# Fitting a nanobody to a helical face of LigA

The surface this nanobody covers is mostly helical, with aromatic and aliphatic side chains interspersed with a few basic ones. It belongs to an extradiol ring-cleavage dioxygenase LigAB LigA subunit domain-containing protein from Pseudomonadota. All structures and outcomes here are model predictions, untested by experiment.

Target sequence: MKSSVGSPLAIHRMIEHLISVPEDRALLKSAPEQLFTRFQVPEEHYPALLNSERDALAAIGVHGNYVVKWLIWTGRPTMPFFALSYYFDRR

Starting nanobody: QLQLVESGGGLVQAGGSMRLSCAASGSLTDYIDGWHRQAPGKQRELVAAILNTLTFYDDSVKGRFTISRDNTKNTVYLQMNSLKVEDTAVYYCARLDLGTPDMDVYWGQGTQVTVSS

The predicted pose of the binder on its target:
């Protein structure tokens, strides 16, 4: 993952952990702020993560692949399926 | 090395039914399955997708098509009912790997579905 202007390093590290350790995804439903605290996610970003807001996450600088995974894990079916259509249509 | 193989396509009369199968050879632990179709001269379009118990359907097939999975056979299905001539297309299954930082998609070779009036 390359860095970019405004890259939210803490959020990316948390998502990378959730990719590698699927067991911890259960915390997204039960106690997401435990993960936020563990990865030192700035509190100013909590609303975008808790509300699973695609545009807010993108404005923070979360990489598009990670936004898609976050939306899928947090149960936003409309948004994940639109994103999946984009990825399924790629060559 | 994941491979996907579609089967079940062919010729069917309008109003008929057909079931497509997509067998996966290889294993992913975290993935989403989907069916796409491409009619002659048209862009490939997503028809249906499944993640665990969550399903998505394009509006053109909603109520007529059902996507399902059999984890013991590592196979995903598309049940197509009330088929119309406009459903004629090559149908592709696809699997999106969620277990890596990238968004890797694996495609099948496709199976032809032809609906005659």
């Amino acid at each position: 993952m390359k860095s970019s202007v405004g890259s939210p390093l803490a959020i990316h590290r948390m998502i990378e952990h959730l990719i590698s350790v699927p067991e911890d995804r259960a915390l997204l439903k039960s106690a997401p702020e435990q993960l936020f605290t563990r990865f030192q996610v700035p509190e100013e970003h909590y609303p975008a993560l808790l509300n699973s807001e695609r545009d807010a996450l993108a404005a923070i600088g979360v990489h598009g692949n990670y936004v898609v995974k976050w939306l899928i894990w947090t149960g936003r079916p409309t948004m994940p399926f639109f994103a999946l259509s984009y990825y399924f249509d790629r060559r | 090395q994941l491979q996907l193989v579609e089967s079940g396509g062919g010729l069917v009369q309008a109003g008929g039914s057909m079931r497509l199968s997509c067998a996966a050879s290889g294993s992913l632990t975290d993935y989403i399955d989907g069916w796409h179709r491409q009619a002659p001269g048209k862009q490939r379009e997503l028809v249906a997708a499944i993640l665990n118990t969550l399903t998505f359907y394009d509006d053109s097939v909603k109520g007529r098509f059902t996507i399902s999975r059999d984890n013991t056979k590592n196979t995903v299905y598309l049940q197509m009912n009330s088929l119309k001539v406009e459903d004629t297309a090559v149908y592709y299954c696809a699997r999106l790997d969620l277990g890596t930082p990238d968004m890797d998609v694996y495609w099948g070779q496709g199976t032809q579905v032809t609906v005659s009036s």

Numbering is sequential along each chain and follows no antibody scheme. Every change is in the binder, and each variant is built on, and compared with, the best design so far.

## The CDR loops around target R25, I72 and F81

T55Y, in CDR2, leaves predicted binding essentially unchanged. The threonine has no consistent contact with the target, and the tyrosine only grazes target F81. The larger ring probably buries too little surface to matter, and T55 stays.

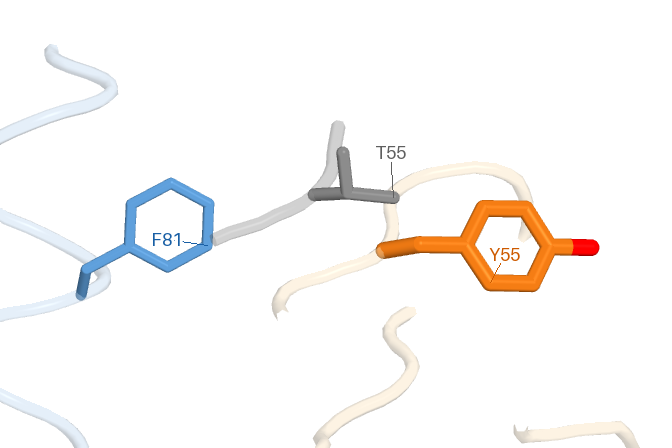
T55Y near target F81, with the old side chain in gray, the new one in orange and the target in blue. Each close-up shows one of several predicted models, with close polar atoms joined by dashes; some don't hold up in repeat predictions, and the text doesn't count them.

With P101W, in CDR3, predicted affinity decreases. The proline rests against target Y66, while the tryptophan variant cannot be placed reliably. Proline offers a compact ring and restricts the loop backbone, and a bulky tryptophan could upset either role.

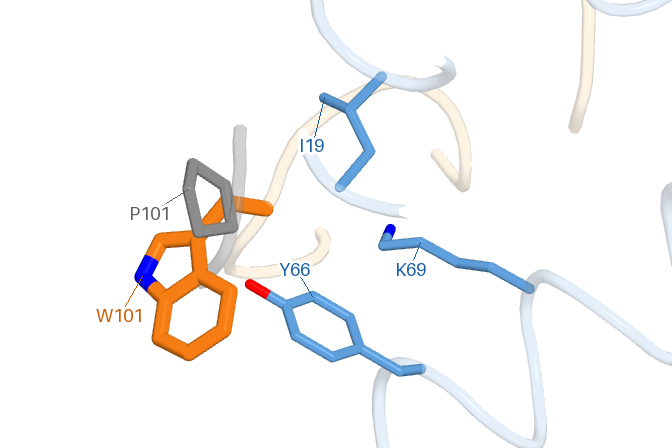
P101W with target I19, Y66 and K69.

D30K, in CDR1, is predicted to destabilize the complex. The aspartate forms a salt bridge with target R25. No dependable binding mode emerges for the lysine variant, but replacing an attractive charge pair with two positive groups is a likely cause.

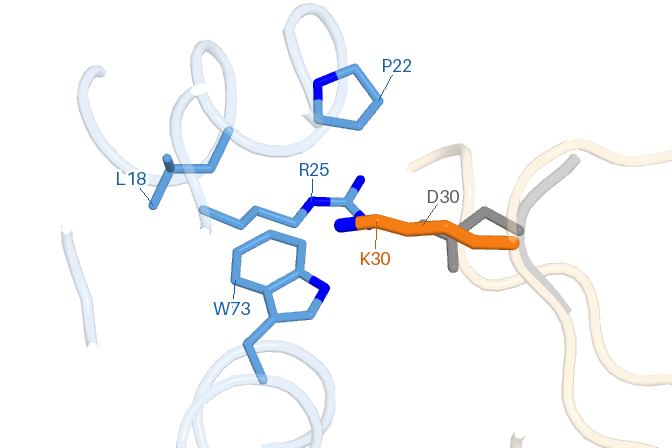
D30K laid onto the earlier pose, beside target L18, P22, R25 and W73.

Predicted binding is reduced for I32R+L98T. Binder I32, in CDR1, lies against target I72 and F88, and binder L98, in CDR3, also meets I72. Where the replacements would sit is uncertain. Both add polarity to a hydrophobic contact, and their effects cannot be separated here.

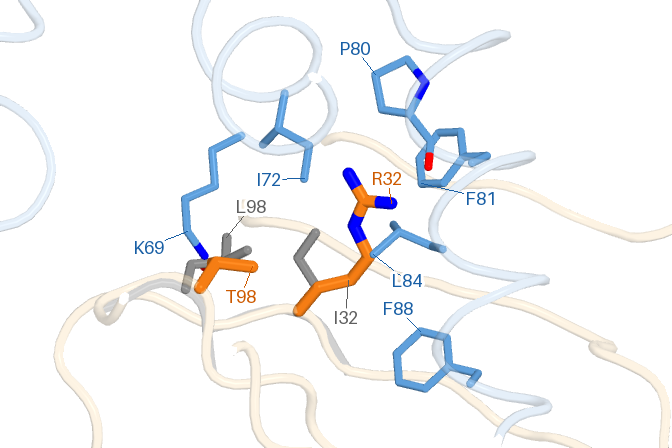
I32R+L98T overlaid on the earlier pose, with target residues including K69, I72 and F88.

L98E on its own gives lower predicted affinity. The leucine covers target I72, and the glutamate variant has no well-defined placement. An acid might look attractive with target K69 nearby, but the result suggests that nonpolar contact is worth more at this position.

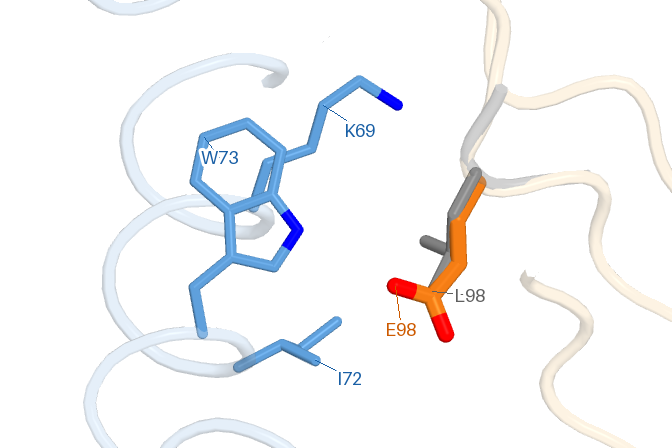
L98E superimposed on the earlier pose, near target K69, I72 and W73.

Back in CDR2, T55F makes little difference to predicted affinity. Neither threonine nor phenylalanine holds a steady contact with the target. Together with T55Y, this suggests that position 55 lies outside the useful interface, and the starting sequence remains the best design so far.

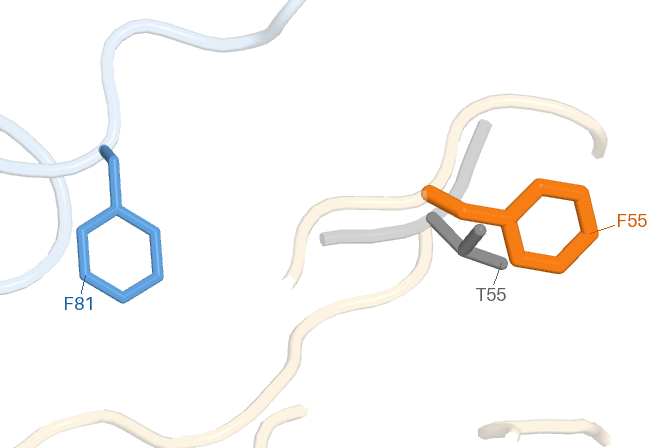
T55F beside target F81.

## CDR3 and CDR1 along the target helices

M103F is predicted to destabilize the complex. This CDR3 methionine nestles among target N65, V68, K69 and Y87, whereas the phenylalanine variant's position is unresolved. A flexible, unbranched chain can follow an irregular groove, which a rigid ring may be unable to do.

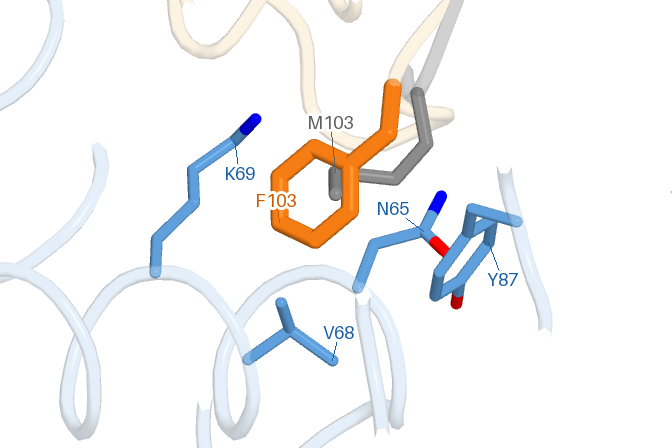
M103F laid onto the earlier pose, among target N65, V68, K69 and Y87.

For T100W+M103L, both in CDR3, predicted affinity is lower. Binder T100 has a backbone hydrogen bond with target K69, which binder M103 also touches. The variant yields no trustworthy geometry. Tryptophan may disturb the loop, or branched leucine may fit less well than methionine, but neither change can be singled out.

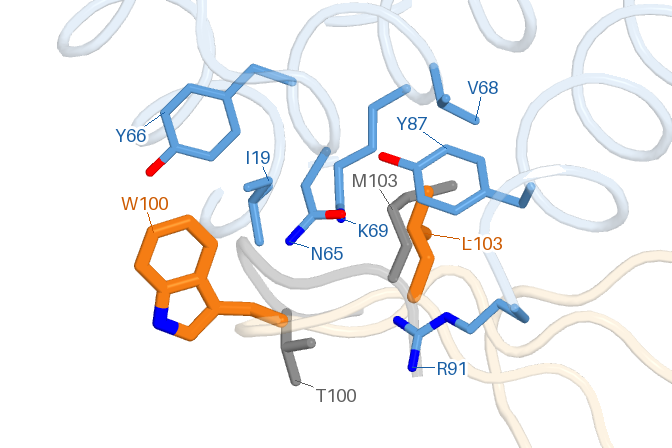
T100W+M103L with target residues including N65, V68, K69 and Y87.

D30G reduces predicted binding. Glycine has no side chain to pair with target R25, and the variant's docking is uncertain. Since removing the charge and reversing it both hurt, the salt bridge itself probably contributes, although glycine may also loosen CDR1.

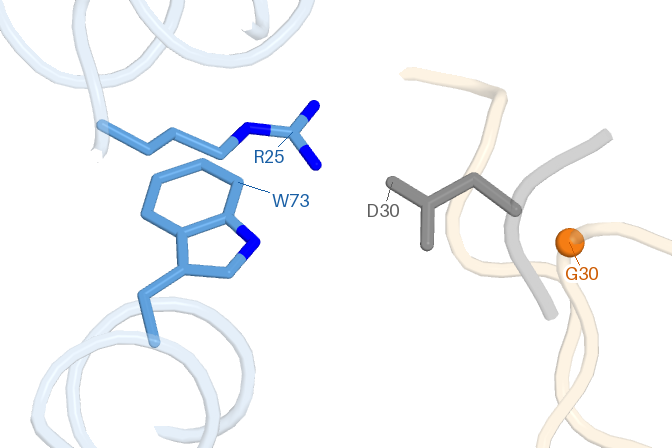
D30G near target R25 and W73.

Predicted affinity decreases with I32E. The isoleucine's partners are the hydrophobic target residues I72 and F88, and the glutamate's contacts cannot be assigned with confidence. The cost of burying a charge would explain this and is consistent with I32R+L98T. No change has been carried forward up to this point.

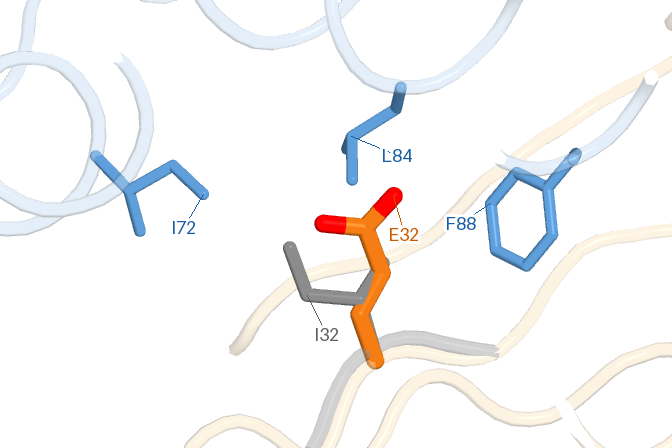
I32E overlaid on the earlier pose, with target I72, L84 and F88.

## CDR2 at target W73, and CDR3 at target Y66 and Y87

With L51W, in CDR2, predicted affinity is much higher. The leucine reaches only target I72, while the tryptophan keeps that contact and extends to target W73 and P80. Its broad indole ring plausibly fills a hydrophobic space that leucine leaves partly open.

The surrounding interface also rearranges. Binder I32, A94 and L96 lose contact with target F88. Instead, I32 meets target P80, L96 meets target A83, and binder framework residue R44 picks up F88. Some of the benefit may come from this resettling. L51W is carried forward.

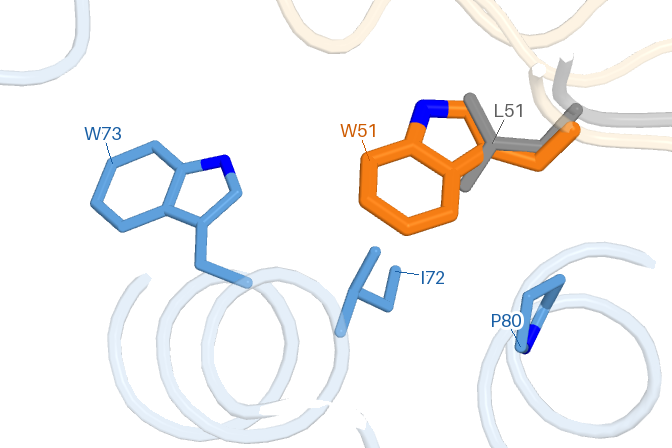
L51W with target I72, W73 and P80.

On that background, P101G lowers predicted affinity. The proline now has a backbone hydrogen bond with target N65 as well as its contact with Y66. Glycine only brushes target I19, N65, Y66 and K69, and elsewhere target F88 trades binder R44 for A94. With both a larger and a smaller replacement faring worse, proline's particular shape and stiffness seem to suit this turn, and it stays.

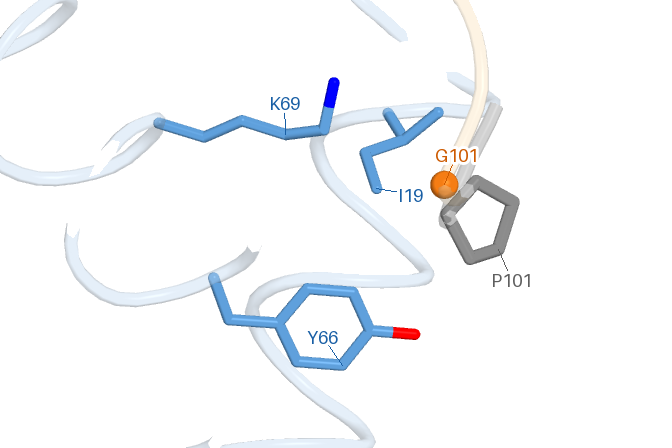
P101G beside target I19, Y66 and K69.

V105Y, near the end of CDR3, is predicted to stabilize the complex. In the best design so far, the valine leans on target Y87. Tyrosine spans target L84, Y87, F88 and R91. An aromatic ring can lie against leucine, other rings and the long side chain of arginine, so wider coverage is the likely benefit. V105Y is kept alongside L51W.

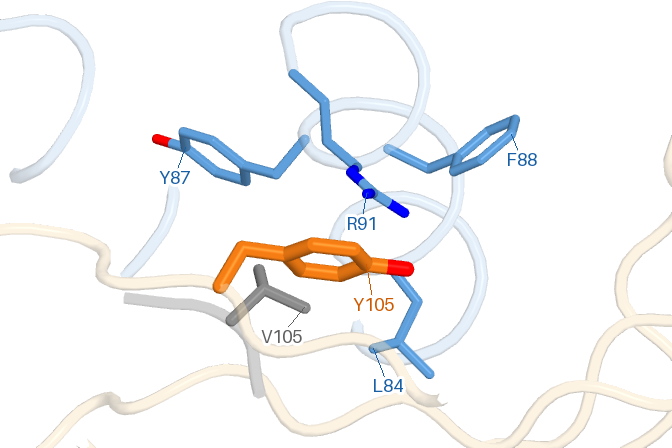
V105Y with target L84, Y87, F88 and R91.

## CDR2 beside target F81, and the length of CDR3

F56Y+Y105A sharply reduces predicted binding. Binder F56, in CDR2, sits against target T78 and F81, and binder Y105 covers the patch around target Y87. The variant has no reliable bound arrangement. Cutting the tyrosine back to a methyl group is a reasonable suspect given V105Y, but the added hydroxyl at position 56 may contribute too.

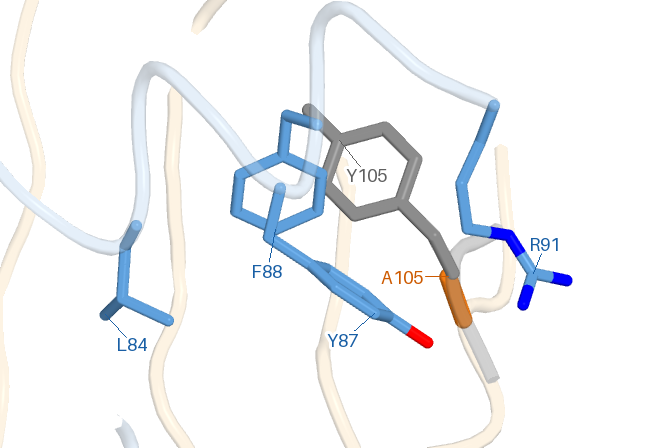
The Y105A change with target L84, Y87, F88 and R91.

Predicted affinity is far lower for D58N+L96R. Binder D58, in CDR2, only skims target F81, while binder L96, in CDR3, is tucked against target A83 and Y87. The new contacts are unclear. A long, charged arginine in that nonpolar spot seems the more disruptive change, though the pair does not isolate it.

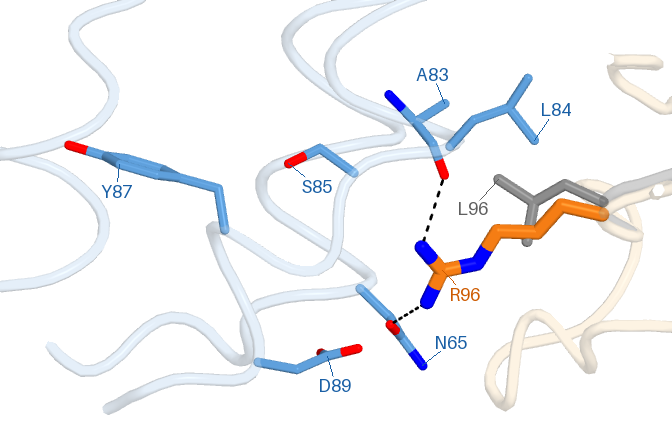
The L96R change with target residues including A83, L84 and Y87.

D97E+L98D, both in CDR3, is predicted to destabilize the complex severely. Binder D97 has only a glancing contact with target K69, while binder L98 has a backbone hydrogen bond with K69 and covers target I72. The variant cannot be docked with confidence. Losing the leucine's nonpolar surface would echo L98E, although an effect of the longer acid at 97 cannot be excluded.

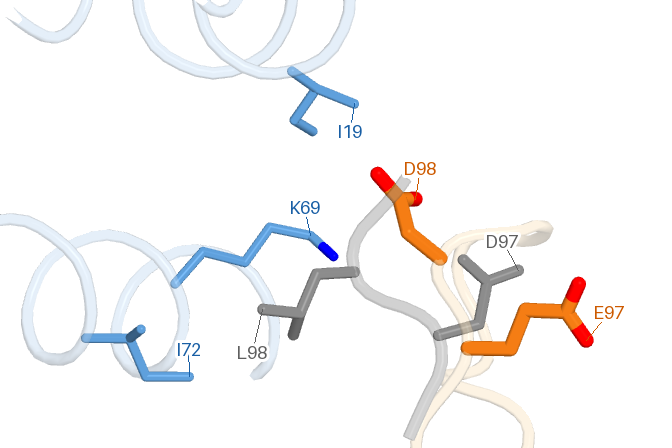
D97E+L98D laid onto the earlier pose, near target I19, K69 and I72.

With L98T+T100Y, predicted affinity decreases steeply. Both original residues form backbone hydrogen bonds with target K69, and the leucine adds its contact with target I72. No convincing pose is found for the variant. Side-chain changes need not break backbone bonds, but these could reshape the loop that presents them. Every variant lacking L98 fares worse, though only L98E tests that position alone.

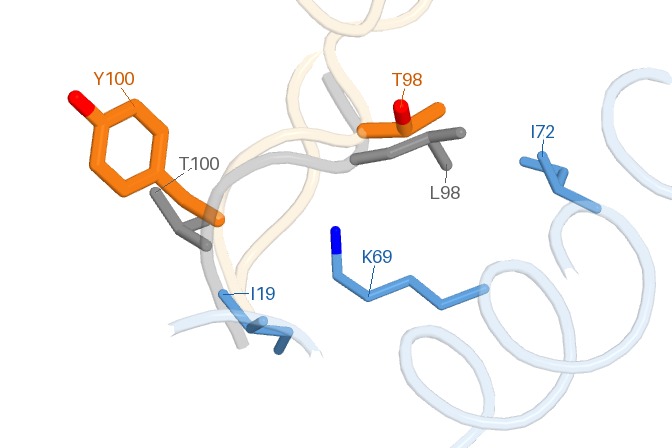
L98T+T100Y with target I19, K69 and I72.

F56V+D58L, both in CDR2, improves predicted binding. Valine retains the phenylalanine's contacts with target T78 and F81, and leucine, like the aspartate before it, hardly reaches F81. These local contacts do not explain the gain.

Elsewhere, binder L54 now settles against target P77 and P80, and binder Y105 forms a hydrogen bond to the backbone of target L84. A smaller residue at 56 or the loss of charge at 58 may let the nanobody seat differently. Neither can take the credit alone, and both are kept.

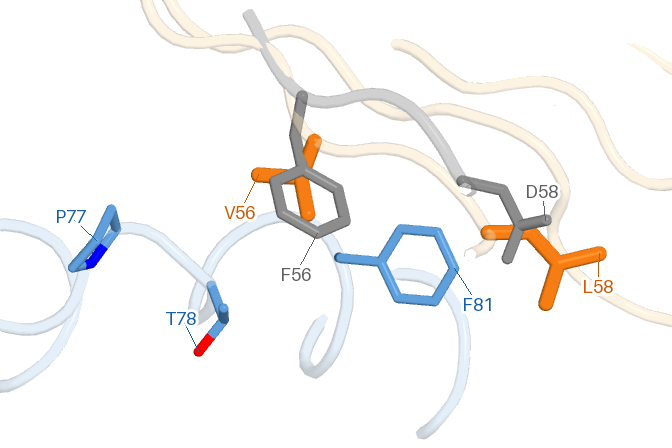
F56V+D58L near target P77, T78 and F81.

## The interface as a whole

The best design overall is L51W+F56V+D58L+V105Y. Its predicted affinity is much higher than that of the starting nanobody, and its interface is modelled with confidence.

Final sequence: QLQLVESGGGLVQAGGSMRLSCAASGSLTDYIDGWHRQAPGKQRELVAAIWNTLTVYLDSVKGRFTISRDNTKNTVYLQMNSLKVEDTAVYYCARLDLGTPDMDYYWGQGTQVTVSS

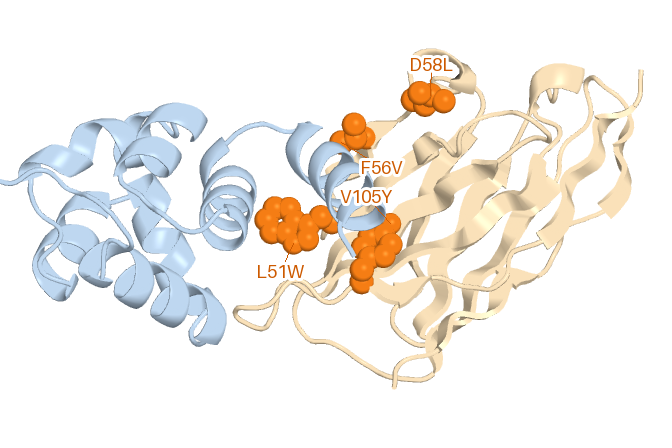
The final complex, with the target in pale blue, the binder in pale orange and the side chains changed by L51W+F56V+D58L+V105Y as orange spheres.

The predictions favor broad aromatic side chains at two binder positions: tryptophan at 51, against target I72, W73 and P80, and tyrosine at 105, against target L84, Y87 and F88. Around them, they favor aliphatic residues at binder 32 and 98, and probably 96, with flexible methionine at 103 and proline at 101. Binder D30 supplies the acid that pairs with target R25, and the backbone hydrogen bonds between CDR3 and target K69 look worth preserving. In CDR2, V56 and L58 are favored as a pair.

The same predictions argue against putting charges into the hydrophobic contacts, removing the acid at binder 30, or replacing the CDR3 proline with glycine. They also caution against adding rings indiscriminately: aromatics do little at binder 55 and reduce predicted binding at 101 and 103. Extra bulk appears to pay only where it can reach more of the target's hydrophobic surface without disturbing an existing fit.